Fitting a nanobody to a subtilisin inhibitor domain

A tyrosine stands out on one strand of our target, a subtilisin inhibitor domain-containing protein from Couchioplanes caeruleus. It shares the binding site with leucines, methionines, alanines and a couple of arginines, and the binder is a 120-residue nanobody.

Target sequence: MGTGVLAATAAPAVAAPAAASSTLALMVHDQTGAEPRMALLTCQPAGGAHPQAAGACTAVATVNGHLGVLDLNPNGACTREYQPVTASALGYWEGRPVRYSETFSNRCEMLRQTGPIFDF

Starting nanobody: QVQLVETGGGLVQAGGSLRLSCAASGNTFSIFLMGWFRQAPGKQRELVAAIINGGITGYADSVKGRFTISRDNTKGSVYLQMNSLKPEDTAVYYCAALDEGYEGYGFSYWGRGTQVTVSS

A model of the two together, with the target as the first chain:
């Protein structure tokens, strides 16, 4: 039987191309901190230094990386205190560029809209 | 370990230009993001511009269209071309880098800063 030589081989580990990767540098900066907080988030698999990486990756996936359309808890209640906080992201979602920045009136509003993504 | 050294600051009249340079030395292989921050007297440090692996850039709204961040891949240097400078751009400018393996919050490395002063 033989002719089935196939060869086989080995296809090694051709790792998935970088175009499938998702890596976001996330930043939160408020009026009381001297320096912004940053976390690196990687997805597929979830990781980085983000303390809630799996939940954050799920939330980003819900909007396919378009962070400006997040409103994860539209009926949530927040105080009306004005202590502005800016959330920003720069990187790639599944190979597509992500550039995002939004200033919220306070941290409660940021967390209500963005969930775990900027909860660090 | 990585060291960042900024150069190129100075005095310039409003409307003028400066080019800042950030030289990175040491084990720079895993740096994901390099960026420029600035801090004016009495104000908090703010992000000015950032560039990530793959060349995607982000800018603060206050500098869009006037400042350009770029990278020389052969030297590992990052530059900030600042055009149409205004007195409000007066600040100490810092280079910062985020390492892919950094598990803390904030940036992994910071330079000492370079002063930019824009006169009326």
């Amino acid at each position: 039987m033989g002719t089935g030589v196939l060869a086989a081989t080995a296809a090694p580990a051709v790792a998935a191309p970088a175009a499938a990767s998702s890596t976001l540098a996330l930043m939160v900066h408020d009026q009381t901190g001297a320096e912004p907080r940053m976390a690196l988030l990687t997805c597929q698999p979830a990781g980085g230094a983000h303390p809630q990486a799996a939940g954050a990756c799920t939330a980003v996936a819900t909007v396919n990386g378009h962070l400006g359309v997040l409103d994860l808890n539209p009926n949530g209640a927040c105080t009306r205190e004005y202590q502005p906080v800016t959330a920003s992201a720069l990187g790639y979602w599944e190979g597509r560029p992500v550039r995002y920045s939004e200033t919220f009136s306070n941290r409660c509003e940021m967390l209500r809209q963005t969930g775990p993504i900027f909860d660090f | 370990q990585v060291q960042l050294v900024e150069t190129g600051g100075g005095l310039v009249q409003a409307g003028g230009s400066l080019r800042l340079s950030c030289a990175a030395s040491g084990n720079t292989f895993s740096i994901f993001l390099m960026g420029w921050f600035r801090q004016a007297p009495g104000k908090q440090r703010e992000l000015v511009a950032a560039i990530i692996n793959g060349g995607i850039t982000g800018y603060a709204d206050s500098v869009k269209g006037r400042f350009t961040i770029s990278r020389d891949n052969t030297k590992g240097s990052v530059y900030l071309q600042m055009n149409s400078l205004k007195p409000e751009d007066t600040a100490v400018y810092y280079c910062a880098a985020l390492d892919e393996g950094y598990e803390g919050y904030g940036f992994s490395y910071w330079g000492r800063g370079t002063q930019v002063t824009v006169s009326s």

Every structure and binding effect described here is inferred by computation, and none has been measured. Residues are numbered sequentially along each chain, with no antibody numbering scheme.

The starting nanobody meets the target with its three variable loops, CDR1, CDR2 and CDR3, and with part of its framework. Edits are always to the nanobody, and each mutant is made from and compared with the parent sequence, meaning the best design so far.

Q: Tyr105, in the binder's CDR3, rests against target Pro51. What does Y105I do?

A: It gives a large predicted gain and becomes the parent sequence. Ile105 trades the proline for target Arg37, Ala39 and Phe120. A compact, branched hydrocarbon probably fits this largely nonpolar spot better than a long aromatic side chain does.

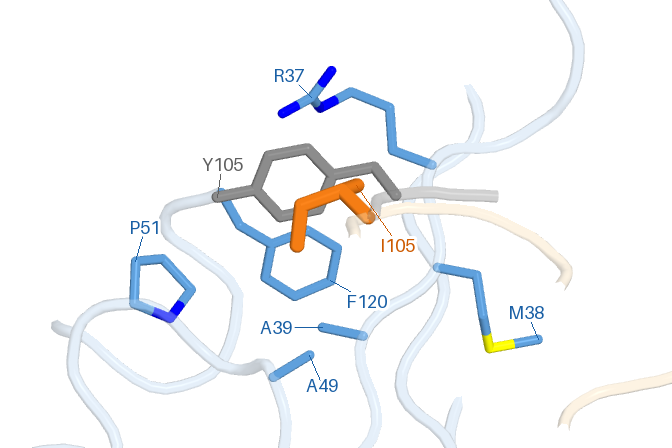
Y105I near target Arg37, Ala39, Pro51 and Phe120, with the old side chain in gray, the new one in orange and target residues in blue. Throughout, dashed lines are the polar contacts of just the one model drawn; a bond that most other predictions lack is treated as absent in the text.

Q: Next to binder Ile105, Gly106 forms a backbone-to-backbone hydrogen bond with target Met38. How do I105L and G106Y fare together?

A: Predicted affinity is far lower. Leu105 only grazes target Met38, and Tyr106 only grazes Arg37 and Met38. The backbone bond disappears, as does one between binder Asn53 and target Tyr92. The loop may no longer lie close to the strand, though either edit could be responsible.

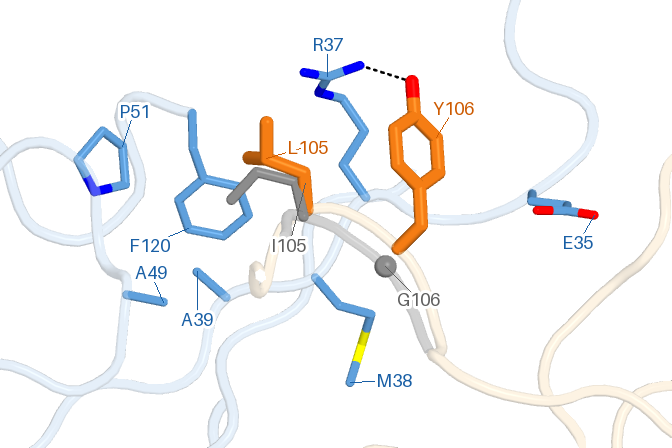
I105L and G106Y beside target Arg37, Met38, Ala39 and Phe120.

Q: Binder Ile105 touches target Arg37, Ala39 and Phe120. What about the longer, unbranched side chain of I105M?

A: This is a predicted loss. Met105 keeps target Ala39 and Phe120 but exchanges Arg37 for Pro51, and binder Gln44 loses a hydrogen bond to the backbone of target Asp30. Both side chains are hydrophobic, so shape seems to matter too.

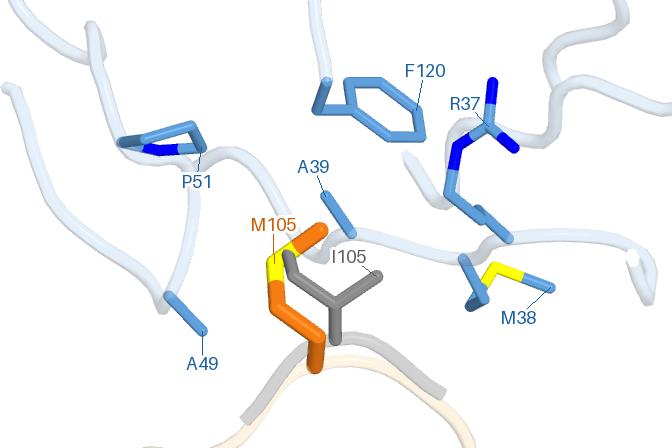
I105M with target Arg37, Ala39, Pro51 and Phe120.

Q: In the binder's CDR1, Phe32 lies on target Thr23, Ala25 and Leu40. What if F32Q is paired with I105L, at the position beside target Phe120?

A: The pair is predicted to diminish binding sharply. No reliable arrangement of the complex emerges, so there are no new contacts to interpret, and the two effects cannot be separated.

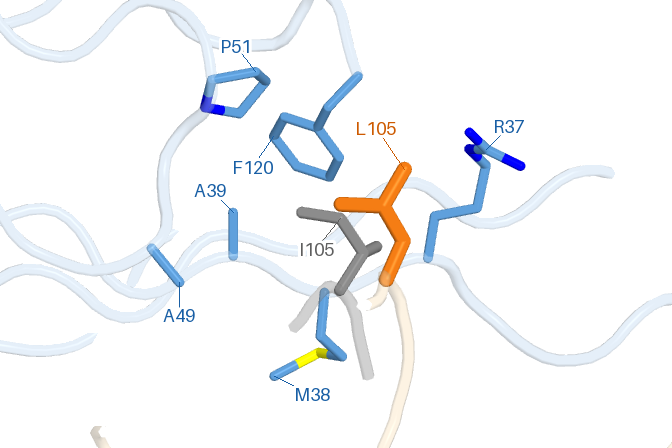
The I105L edit with target Arg37, Ala39 and Phe120.

Q: What does F32R do alone, replacing the ring over target Thr23, Ala25 and Leu40 with a long, charged side chain?

A: Predicted affinity is much lower, and the nanobody cannot be placed with confidence. Burying a charge on this mostly nonpolar patch would probably be costly.

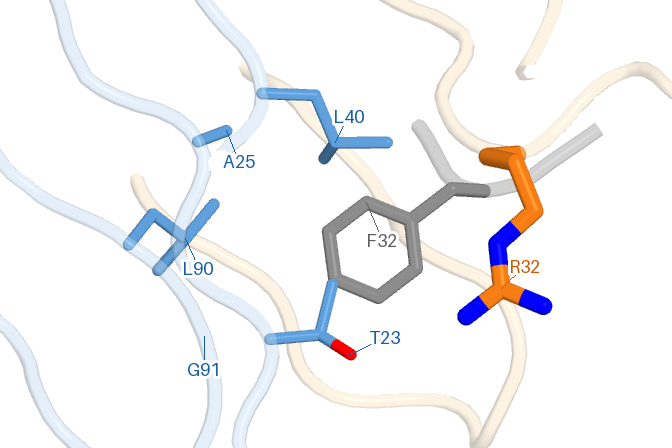
F32R with target Thr23, Ala25 and Leu40.

Q: F32H keeps an aromatic ring at the position facing those same target residues. How does it compare?

A: It brings a large predicted loss, again with an uncertain binding geometry. Histidine is smaller and more polar than phenylalanine, which suggests that aromatic character alone is insufficient.

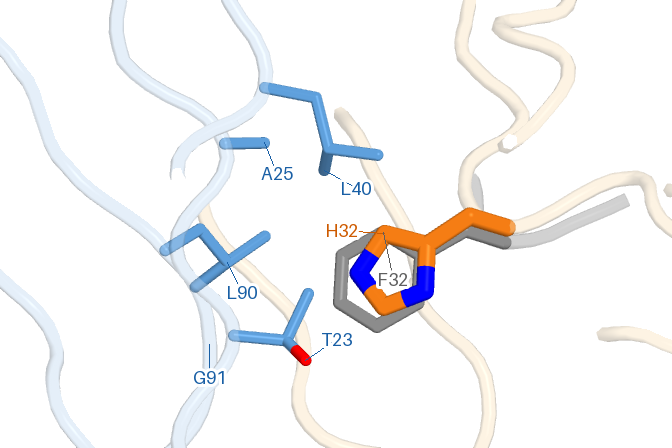
F32H with target Thr23, Ala25 and Leu40.

Q: In the binder's CDR3, Ile105 sits against target Arg37, Ala39 and Phe120, and Phe107 against target Met38. What follows from I105R with F107L?

A: Predicted affinity is lower. Arg105 just brushes target Ala49, Leu107 finds no lasting partner, and the bonds from binder Gly106 to target Met38 and binder Gln44 to target Asp30 vanish. The nanobody appears to shift, its Arg45 reaching target Ala34 and Pro36 and its Leu98 reaching target Ala25, without recovering what was lost.

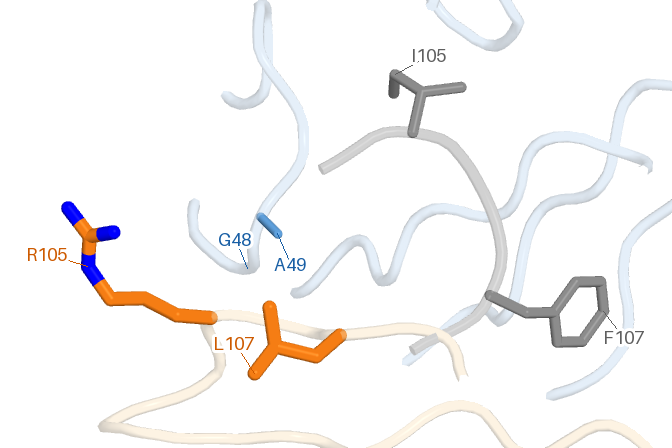
I105R and F107L near target Gly48 and Ala49, with the old binder overlaid on the new pose.

Q: Binder Asn53, in CDR2, hydrogen-bonds through its backbone to target Tyr92. What is the effect of N53F?

A: The edit is predicted to diminish binding. Phe53 keeps the backbone bond but adds no packing, so its ring may be left facing water. Binder Gln44 also lets go of target Asp30, for no obvious local reason.

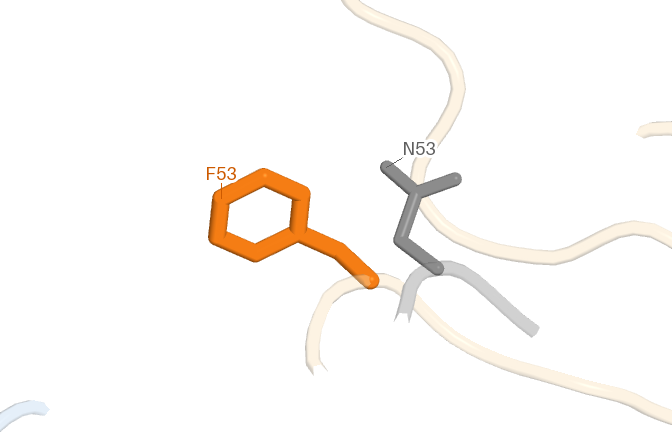
N53F, with no target residue near enough to draw.

Q: How does I105W fare, putting the largest side chain where isoleucine meets target Arg37, Ala39 and Phe120?

A: The predicted loss is large. Trp105 reaches target Arg37 and Phe120 but misses Ala39, and binder Leu98 comes away from target Met38. The broad ring system may keep the loop from settling.

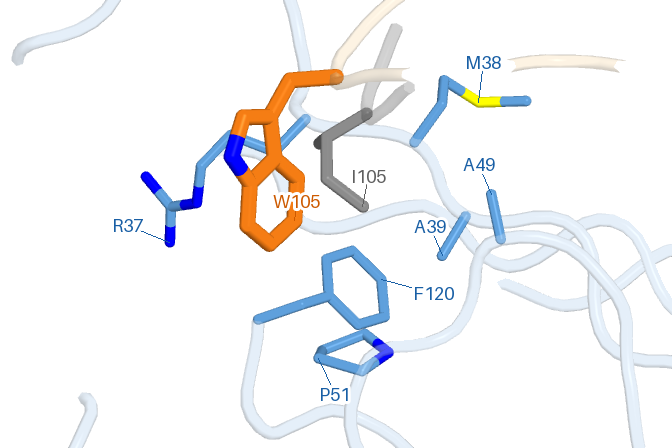
I105W with target Arg37, Met38, Ala39 and Phe120.

Q: Binder Glu103, in CDR3, skims target Ala49. What happens when E103R joins I105P, which replaces the isoleucine on target Arg37, Ala39 and Phe120?

A: Predicted affinity falls steeply. Arg103 now leans on target Ala49, but Pro105 makes no consistent contact. Binder Leu98 leaves target Leu40, and binder Gly106 loses its bond to target Met38. Proline's constrained backbone could distort the loop, although this mutant does not isolate it.

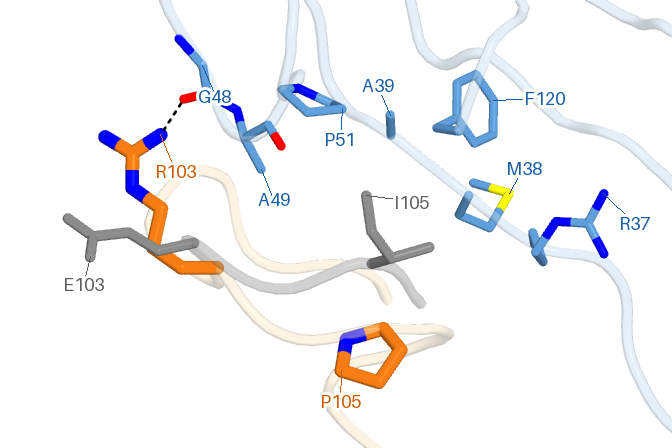
E103R and I105P with target Met38, Ala49 and Phe120.

Q: Ala50, in the binder's CDR2, only just reaches target Leu90. What does enlarging it through A50L do?

A: Predicted affinity is far lower. Leu50 does press against target Leu90, while the bond from binder Gln44 to target Asp30 goes. Crowding is possible, but the contacts do not explain so large a drop.

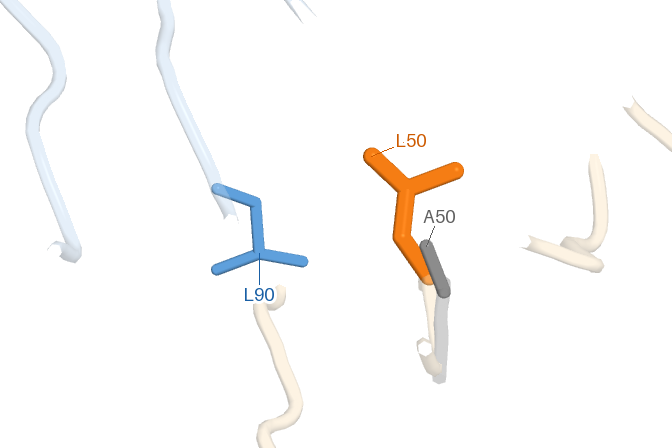
A50L beside target Leu90.

Q: What about F32N, a short amide in place of the ring covering target Thr23, Ala25 and Leu40?

A: It is predicted to diminish binding greatly, and no dependable model of the complex results. Asparagine probably offers too little nonpolar surface for this patch.

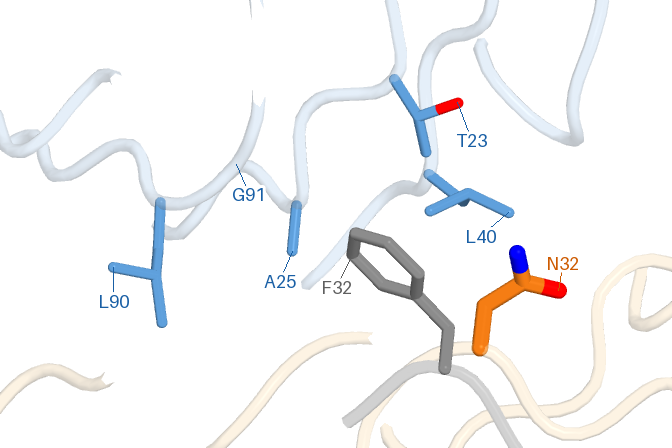
F32N with target Thr23, Ala25 and Leu40.

Q: And F32L, which offers the same three target residues a hydrophobic side chain with no ring?

A: This too gives a large predicted loss. Leu32 touches target Thr23 and Leu40 but misses Ala25. Binder Ile52 and Asn53 both lose target Tyr92, and binder Leu98 loses target Leu40. The full phenyl ring may help seat the neighbouring loops.

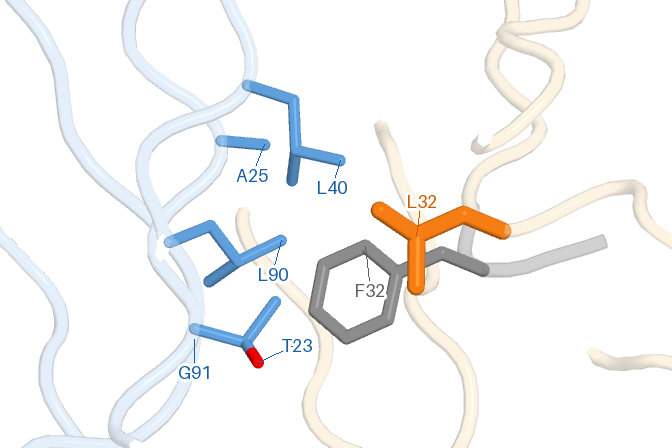
F32L with target Thr23, Ala25 and Leu40.

Q: In the binder's CDR2, Ile56 contacts target Leu90, Tyr92, Pro97 and Arg99, while Gly58 hardly meets target Leu90. What do I56V and G58D do together?

A: They are predicted to boost binding, and both join Y105I in the parent sequence. Val56 retains target Tyr92 and Pro97, and Asp58 takes over target Leu90 and Arg99. A negative charge near that arginine plausibly helps, but the gain belongs to the pair.

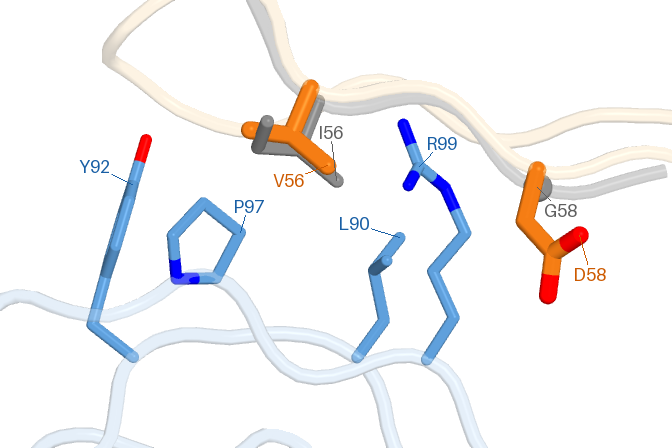
I56V and G58D with target Leu90, Tyr92, Pro97 and Arg99.

Q: Binder Gly54, also in CDR2, makes glancing contact with target Tyr92. How does G54Y fare?

A: Predicted affinity is lower than that of the new parent sequence. Tyr54 settles against target Tyr92 and binder Val56 gains target Arg99, but binder Asn53 loses its backbone bond to target Tyr92. Glycine may permit a loop shape that supports this bond.

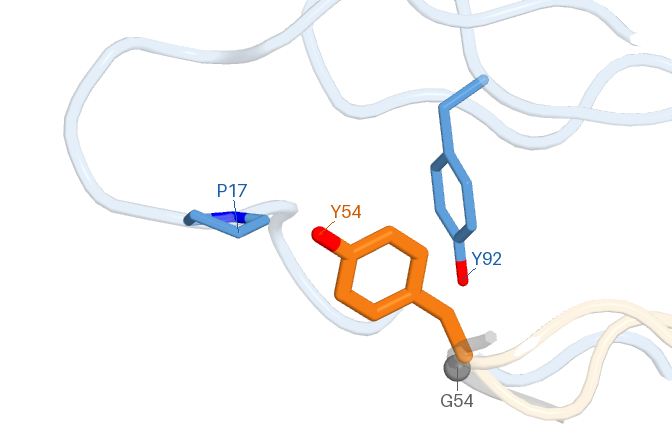
G54Y near target Pro17 and Tyr92, with the old binder overlaid on the new pose.

Q: Binder Glu103 still skims target Ala49, and Ile105 still meets target Arg37, Ala39 and Phe120. What do E103R and I105P do in this parent sequence?

A: Once more there is a large predicted loss. Arg103 contacts target Gly48 and Ala49 and hydrogen-bonds to the Gly48 backbone, but Pro105 has no stable partner, and binder Leu98 and Gly106 both lose target Met38. The added contacts apparently cannot replace those along the strand.

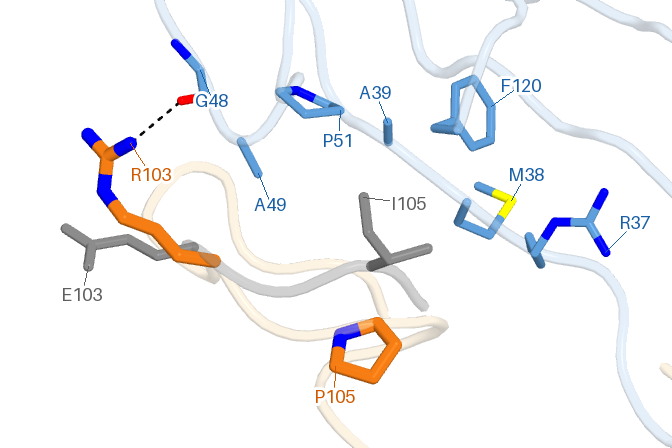
E103R and I105P with target Met38, Gly48, Ala49 and Phe120.

Q: Binder Asp58 lies against target Leu90 and Arg99. What happens with D58N, similar in shape but neutral?

A: Predicted affinity is lower. Asn58 keeps both neighbours, and binder Val56 even picks up target Leu90. With the packing preserved, the likeliest cause is lost attraction to the positive charge of target Arg99.

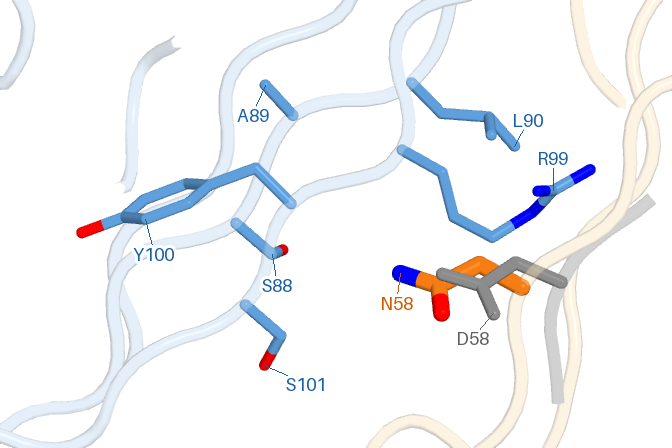
D58N with target Leu90, Arg99 and their neighbours.

The best design overall carries Y105I, I56V and G58D. Its predicted affinity is far higher than the starting nanobody's, and its interface is modelled with confidence.

Final nanobody: QVQLVETGGGLVQAGGSLRLSCAASGNTFSIFLMGWFRQAPGKQRELVAAIINGGVTDYADSVKGRFTISRDNTKGSVYLQMNSLKPEDTAVYYCAALDEGYEGIGFSYWGRGTQVTVSS

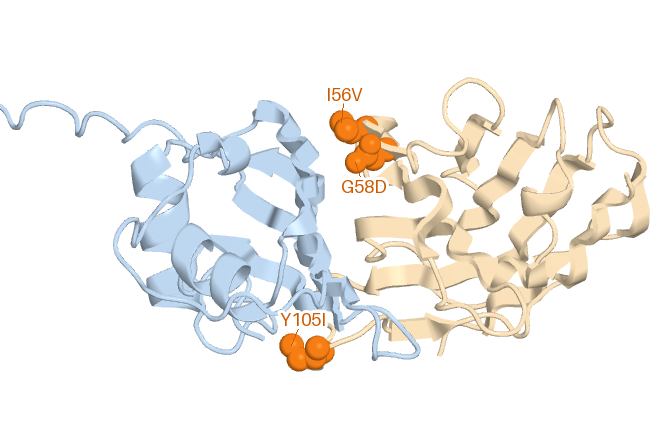
The final complex, with the target in pale blue, the binder in pale orange and the side chains changed by Y105I, I56V and G58D as orange spheres.

For this target, the predictions favor closely fitted hydrophobic side chains. Binder position 32 prefers phenylalanine, which in the final model spans target Thr23, Ala25, Leu40, Gly91 and Tyr92. Position 105 prefers compact isoleucine against target Arg37, Ala39 and Phe120. In CDR2, the favored pairing is Val56 on target Tyr92 and Pro97 with negatively charged Asp58 beside target Arg99.

The predictions also favor keeping the backbone hydrogen bonds from binder Asn53 and Gly106 to target Tyr92 and Met38, respectively. Binder Ile52, Leu98 and Phe107 add nonpolar packing, while its framework covers target Met27 with Phe37 and Leu47 and bonds to the target loop around Asp30 through Gln44.

The changes to avoid, by these predictions, are smaller or more polar residues at binder position 32, long or bulky ones at 105, extra bulk at 50, 53 or 54, and loss of the charge at 58. Several mutants add contacts and still have lower predicted affinity, so any new contact should be weighed against those it displaces.